Scientist: The target is the plasmid-related protein from Paracidovorax, possibly just one domain of it, with this sequence: MSAADDHGPAGFDETLWAHRCAELAARARGRSGAVWELYVRNLSADVDEVMPTVPTAARQRAAEIARDFGYETREVLAAEAPHPGQCAHFLPFDSCPLGCGSVEEHE

The starting binder is a nanobody with this sequence: QLQLVESGGGLVQPGGSLRLSCEASGFTFSLAIMGWYRQAPGKQRELVAYIDLRGNTEYADSVKGRFTISRDNAKNTVYLQMNSLRPEDTAIYYCAKLRGPFGLDSADYWGKGTPVTVSS

What is the site like?

Colleague: It is mostly helical. One stretch of the target runs from E14 to R29 and includes the small residues A18, A22 and A25. A loop from G33 to V35 leads to the aromatic W36 and Y39. Another helical stretch supplies R61, I65, R67, D68 and F69, followed by a loop from G70 to E72. Numbering is sequential along each chain, so the nanobody follows no antibody scheme. All the structures and outcomes here are computed predictions, untested by experiment.

Scientist: The first trial is P to M at position 101, in the binder's CDR3 loop. How does it fare?

Colleague: It ranks lower than the starting design. Neither version can be placed reliably on the target, so there are no contacts to explain the difference. The start remains our baseline, the best design so far and the one each new mutation is made on.

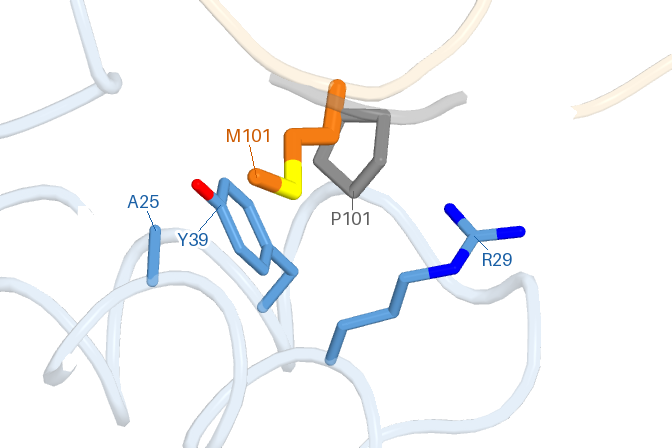
P to M at position 101, with the old side chain in gray, the new one in orange and target residues A25, R29 and Y39 in blue. Throughout, dashed lines are the polar contacts of just the one model drawn; the text counts only contacts that most of the models share.

Scientist: What about N to Y at position 56, in CDR2?

Colleague: That is superior by the score and becomes the baseline. The nanobody now has a credible placement on the target. Y56 itself makes no consistent contact, though, so the contacts leave the gain unexplained.

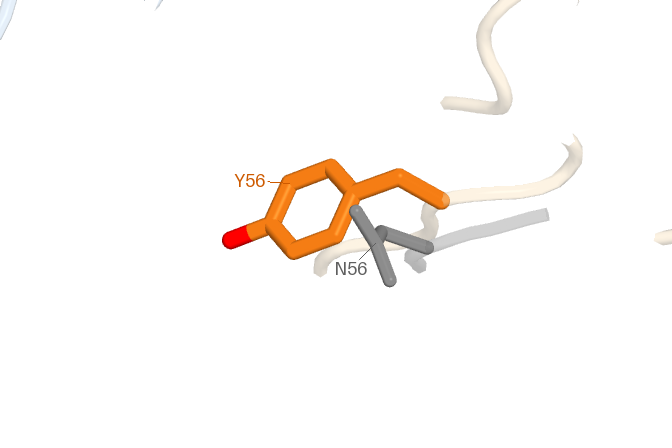
N to Y at position 56, with no target residue near enough to draw.

Scientist: With Y56 in place, what does L to Y at position 31, in CDR1, do?

Colleague: It is predicted to improve binding. L31 rests against the target's A18. Y31 keeps that contact, extends across the target's E14, T15 and I65, and forms a hydrogen bond to E14. The ring probably covers more of the helical surface while its hydroxyl finds an acidic partner. The baseline now carries Y31 and Y56.

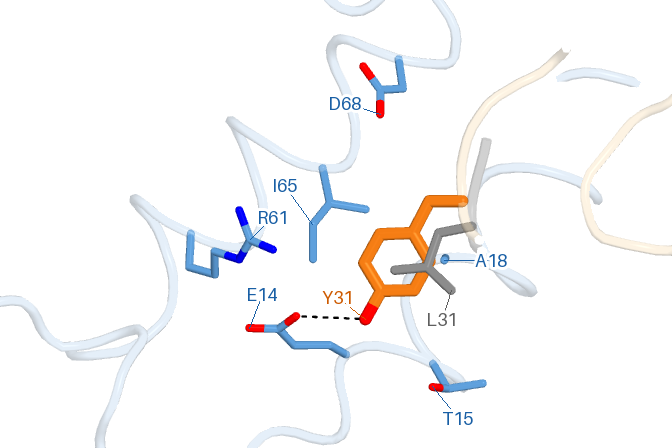
L to Y at position 31, with target residues E14, T15, A18, R61, I65 and D68.

Scientist: How does G to A at position 100, in CDR3, compare?

Colleague: It ranks far lower. G100 only grazes the target's W36, Y39, D68 and F69, whereas A100 presses against W36 and Y39. Elsewhere, binder I33 meets target F69 and binder L53 meets target A22, but binder D108 comes near the similarly negative D68 of the target. Even an added methyl group may displace the loop here, and the extra contacts do not make a better design.

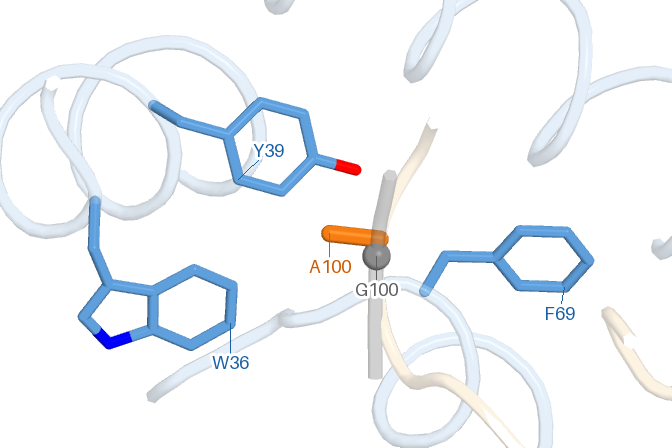
G to A at position 100, with target residues W36, Y39 and F69.

Scientist: And R to I at position 54, in CDR2?

Colleague: It is inferior by the score. R54 lies against the target's A22, and I54 touches H19 as well. Binder L53 and Y56 gain contacts with target A22 and R29, respectively. However, binder Y50 loses its hydrogen bond to R29, and binder R99 approaches the target's R67, another positive charge. Those polar costs may outweigh the added packing.

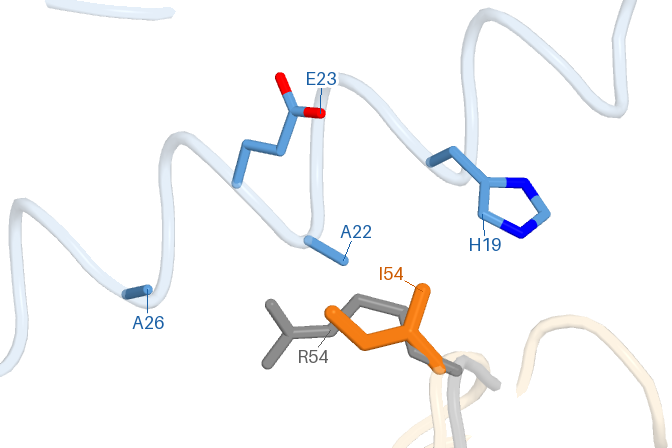
R to I at position 54, with target residues H19, A22, E23 and A26.

Scientist: What happens next door, with G to R at position 55?

Colleague: It ranks about level with the baseline and is not kept. Neither residue has a lasting contact with the target, which may be why such a large change in size and charge matters so little.

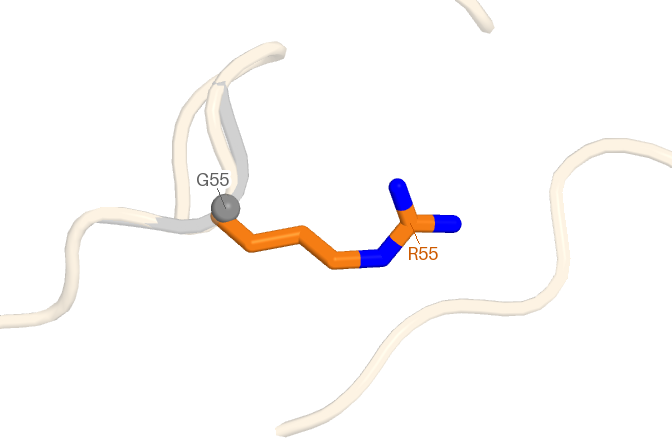
G to R at position 55, with no target residue close enough to show.

Scientist: What comes of D to I at position 105, in CDR3?

Colleague: It is predicted to impair binding severely. D105 sits against the target's W36, and with isoleucine the complex has no dependable arrangement. A hydrophobic residue might seem a natural partner for tryptophan, but the aspartate may be supporting the loop's shape or its exposure to water.

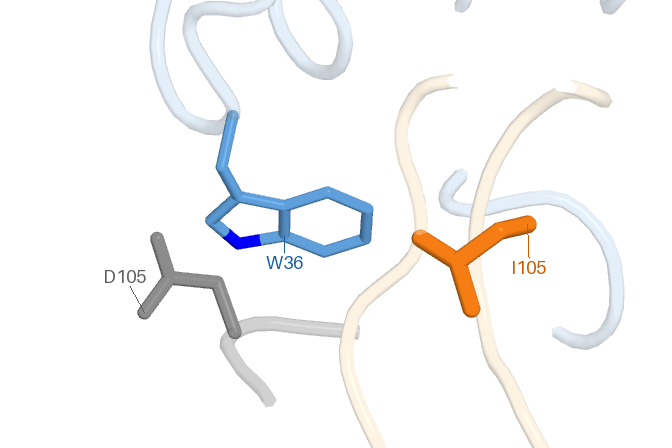
D to I at position 105, with the variant overlaid on the earlier design's pose beside target W36.

Scientist: How about R to V at position 99, also in CDR3?

Colleague: By the score, it is far inferior. R99 lies against the target's W36 and G70, makes a backbone-to-backbone hydrogen bond with G70 and forms a salt bridge with E72. V99 touches target W36 and D68, and binder I33 gains contact with target F69, but both polar links are gone. Valine has neither the reach nor the charge to pair with E72, which likely contributes to the drop.

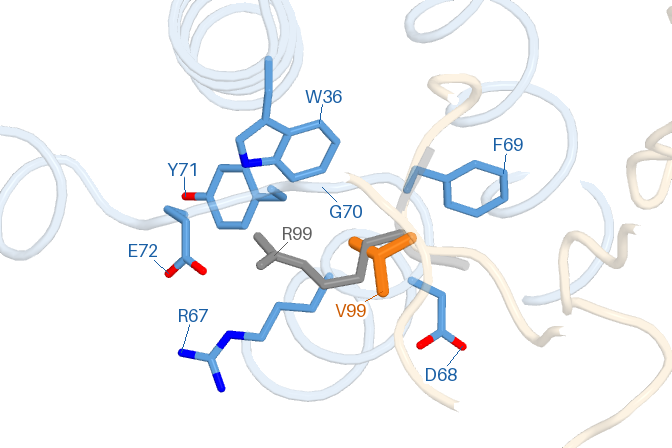
R to V at position 99, with target W36 and the stretch from R67 to E72.

Scientist: Where does P to Y at position 101 land?

Colleague: The score is essentially unchanged, so proline stays. P101 contacts the target's R29 and Y39, while Y101 contacts A25 and R29. Binder I33 picks up target F69, and binder R99 picks up target D68 while nearing the positive R67. Binder S106 loses touch with target W36. These gains and losses plausibly cancel.

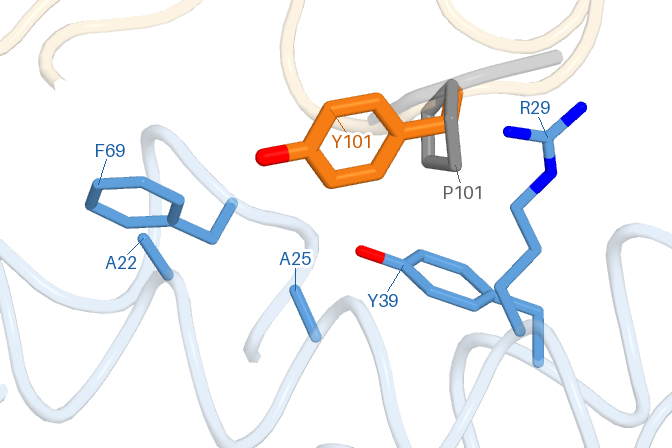
P to Y at position 101, with target residues A22, A25, R29, Y39 and F69.

Scientist: What does R to F at position 99 give?

Colleague: A design that ranks much lower. It cannot be positioned with confidence, so its new contacts are unknown. Phenylalanine could in principle lie against the target's W36, but it cannot replace arginine's salt bridge to E72, a limitation it shares with valine.

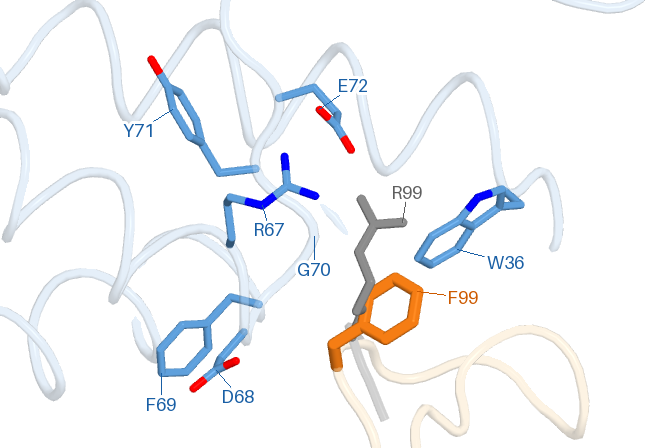
R to F at position 99, with target residues including W36, G70 and E72.

Scientist: And S to N at position 106, further along CDR3?

Colleague: That mutation is predicted to impair binding. Both residues touch the target's W36, and the differences appear elsewhere. Binder R99 trades its backbone hydrogen bond with target G70 for a bond to the backbone of target R67, and binder D108 moves close to target D68. The larger side chain may nudge the loop into a less favorable position.

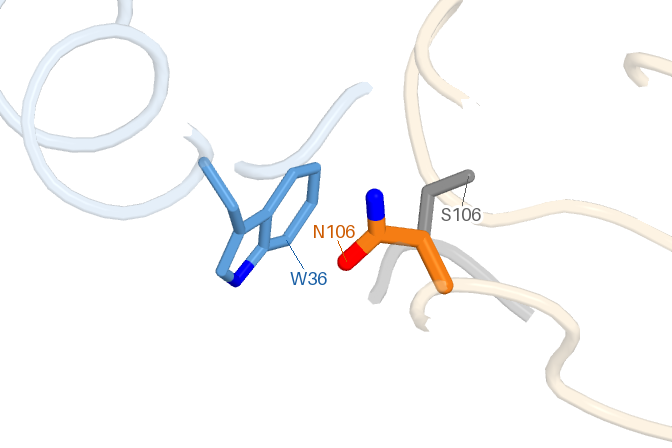
S to N at position 106, beside target W36.

Scientist: Back in CDR2, how does R to Y at position 54 do?

Colleague: It ranks far below the baseline. Where R54 rests on the target's A22, the tyrosine variant has no trustworthy placement at all. A rigid ring may fit beside this helix less easily than a flexible chain, though there are no new contacts to check that against.

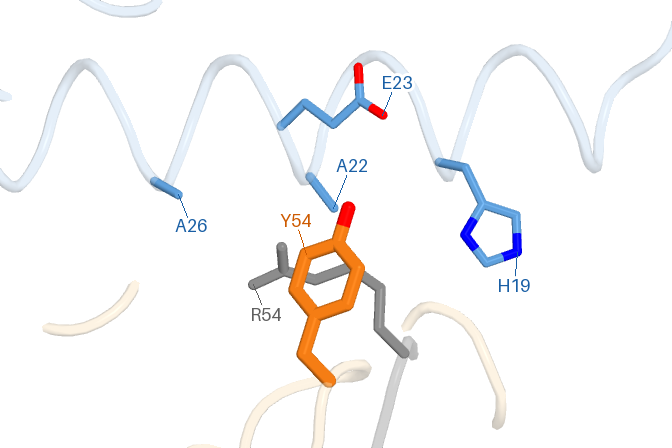
R to Y at position 54, with target residues H19, A22, E23 and A26.

Scientist: What about its neighbor, with L to F at position 53?

Colleague: That is greatly inferior by the score. L53 nestles among the target's A18, H19 and F69, and with phenylalanine the binding geometry becomes uncertain. Both side chains are hydrophobic, so the likely problem is size or shape.

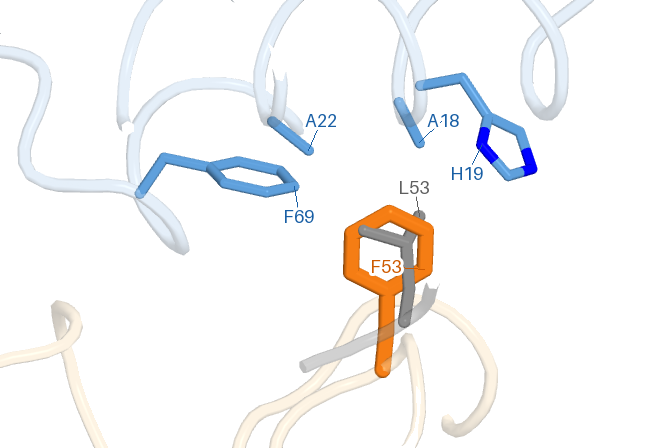
L to F at position 53, with target residues A18, H19, A22 and F69.

Scientist: What is the outcome of R to H at position 54?

Colleague: It is predicted to impair binding substantially. H54 touches the target's H19 in place of A22, and binder F102 gains a contact with target G33. Histidine is shorter than arginine and usually neutral, so lost reach or charge could be responsible.

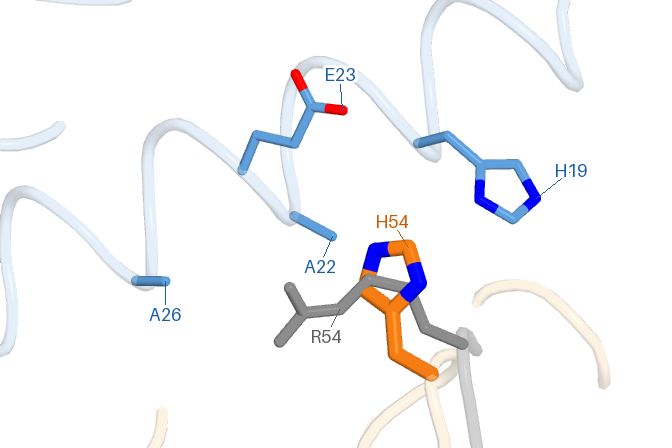
R to H at position 54, with target residues H19, A22, E23 and A26.

Scientist: How does L to R at position 98, in CDR3, turn out?

Colleague: It ranks much lower. Like leucine, the arginine only brushes the target's D68, and no salt bridge forms. Binder R99 shifts onto target D68 and the backbone of R67, giving up its hydrogen bond with G70. Binder I33 gains target F69, but binder Y50 loses its bond to target R29. Putting a positive charge between the binder's K97 and R99 may distort the loop.

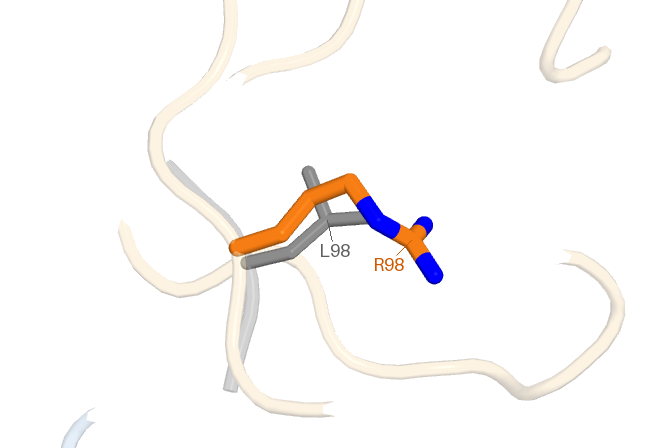
L to R at position 98, with no target residue within drawing range.

Scientist: And L to Q at position 98?

Colleague: It ranks higher, so Q98 joins Y31 and Y56 in the baseline. Glutamine has the same marginal contact with target D68 as leucine, so the contacts do not account for the gain. A neutral polar residue may suit this part of the loop without disturbing its neighbors.

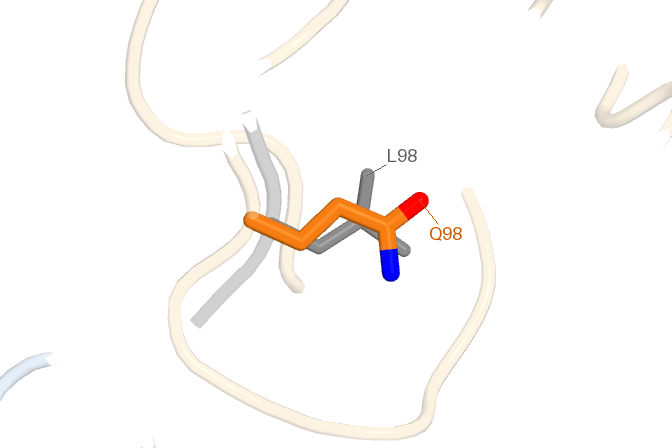
L to Q at position 98, with no target residue near enough to appear.

Scientist: On that baseline, what does R to T at position 99 do?

Colleague: It is far inferior by the score. T99 keeps the backbone hydrogen bond with target G70 but loses arginine's packing against W36 and E72, along with the salt bridge. Binder R54 gains target H19, while binder Y31 loses target T15. The backbone bond alone appears insufficient, and together with valine and phenylalanine this points to the arginine side chain itself.

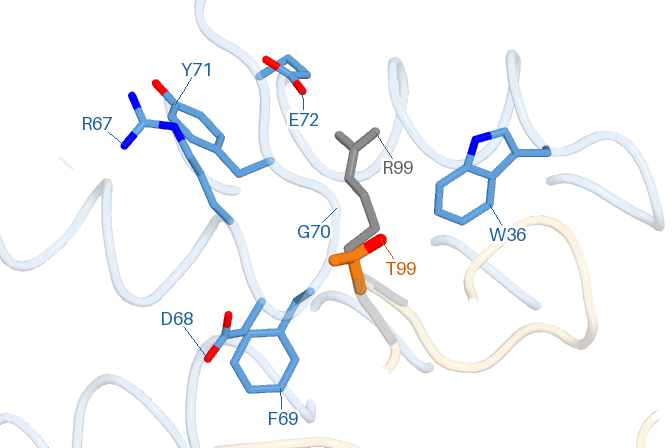
R to T at position 99, with target W36 and residues R67 through E72.

Scientist: How does R to F at position 54 compare?

Colleague: It ranks far lower. F54 keeps arginine's contact with target A22 and adds H19, so packing does not explain the loss. Isoleucine, tyrosine, histidine and phenylalanine all fall short here, the rings most severely. Arginine's flexibility, or its charge near the target's E23, may matter, although no salt bridge is predicted there.

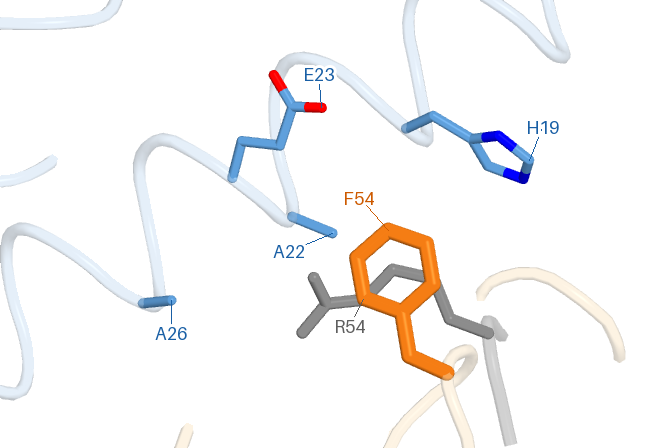
R to F at position 54, with target residues H19, A22, E23 and A26.

Scientist: Which design is best overall?

Colleague: The one combining L to Y at position 31, N to Y at position 56 and L to Q at position 98. It ranks far higher than the start, and its interface is predicted with confidence. Its sequence is: QLQLVESGGGLVQPGGSLRLSCEASGFTFSYAIMGWYRQAPGKQRELVAYIDLRGYTEYADSVKGRFTISRDNAKNTVYLQMNSLRPEDTAIYYCAKQRGPFGLDSADYWGKGTPVTVSS

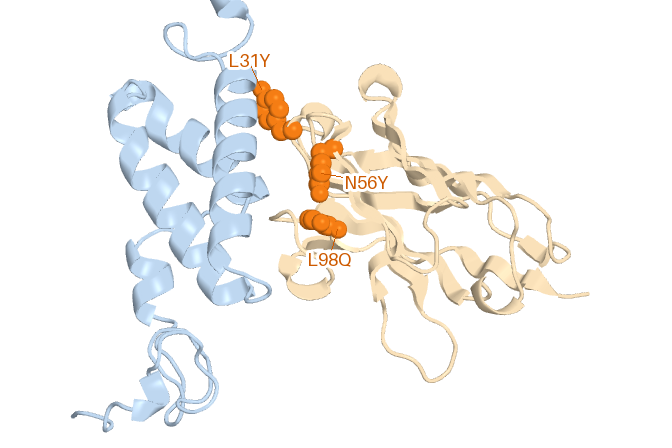
The whole final complex, with the target in pale blue, the binder in pale orange and the side chains that differ from the start as orange spheres.

Scientist: So what does this target want from a binder?

Colleague: The predictions favor close packing supported by polar links. In CDR1, that means tyrosine at 31, covering the target's A18 and I65 and bonding to E14. In CDR2, they favor leucine at 53 against target A18, H19 and F69, and arginine at 54 over A22. In CDR3, they favor a long, positive arginine at 99 reaching target E72, glycine at 100, and the small polar D105 and S106 beside target W36. The binder's Y56 and Q98 are preferred too, without clear support from contacts.

Other modelled contacts come from positions that no trial changes. Binder F102 lies against target R29, A34, V35, W36 and Y39, and binder I33 against F69. Binder T28 and Y50 form hydrogen bonds to target R61 and R29, respectively, while binder E58 and K97 form salt bridges with target R29 and D68.

On the binder, the predictions disfavor rings at 53 or 54, replacing R99, added bulk at 100 or 106, isoleucine at 105 and arginine at 98. Positions 55 and 101 look more tolerant, accepting arginine and tyrosine respectively, although methionine at 101 ranks lower in the starting design. Extra packing tends not to pay when it comes with lost hydrogen bonds or brings like charges together.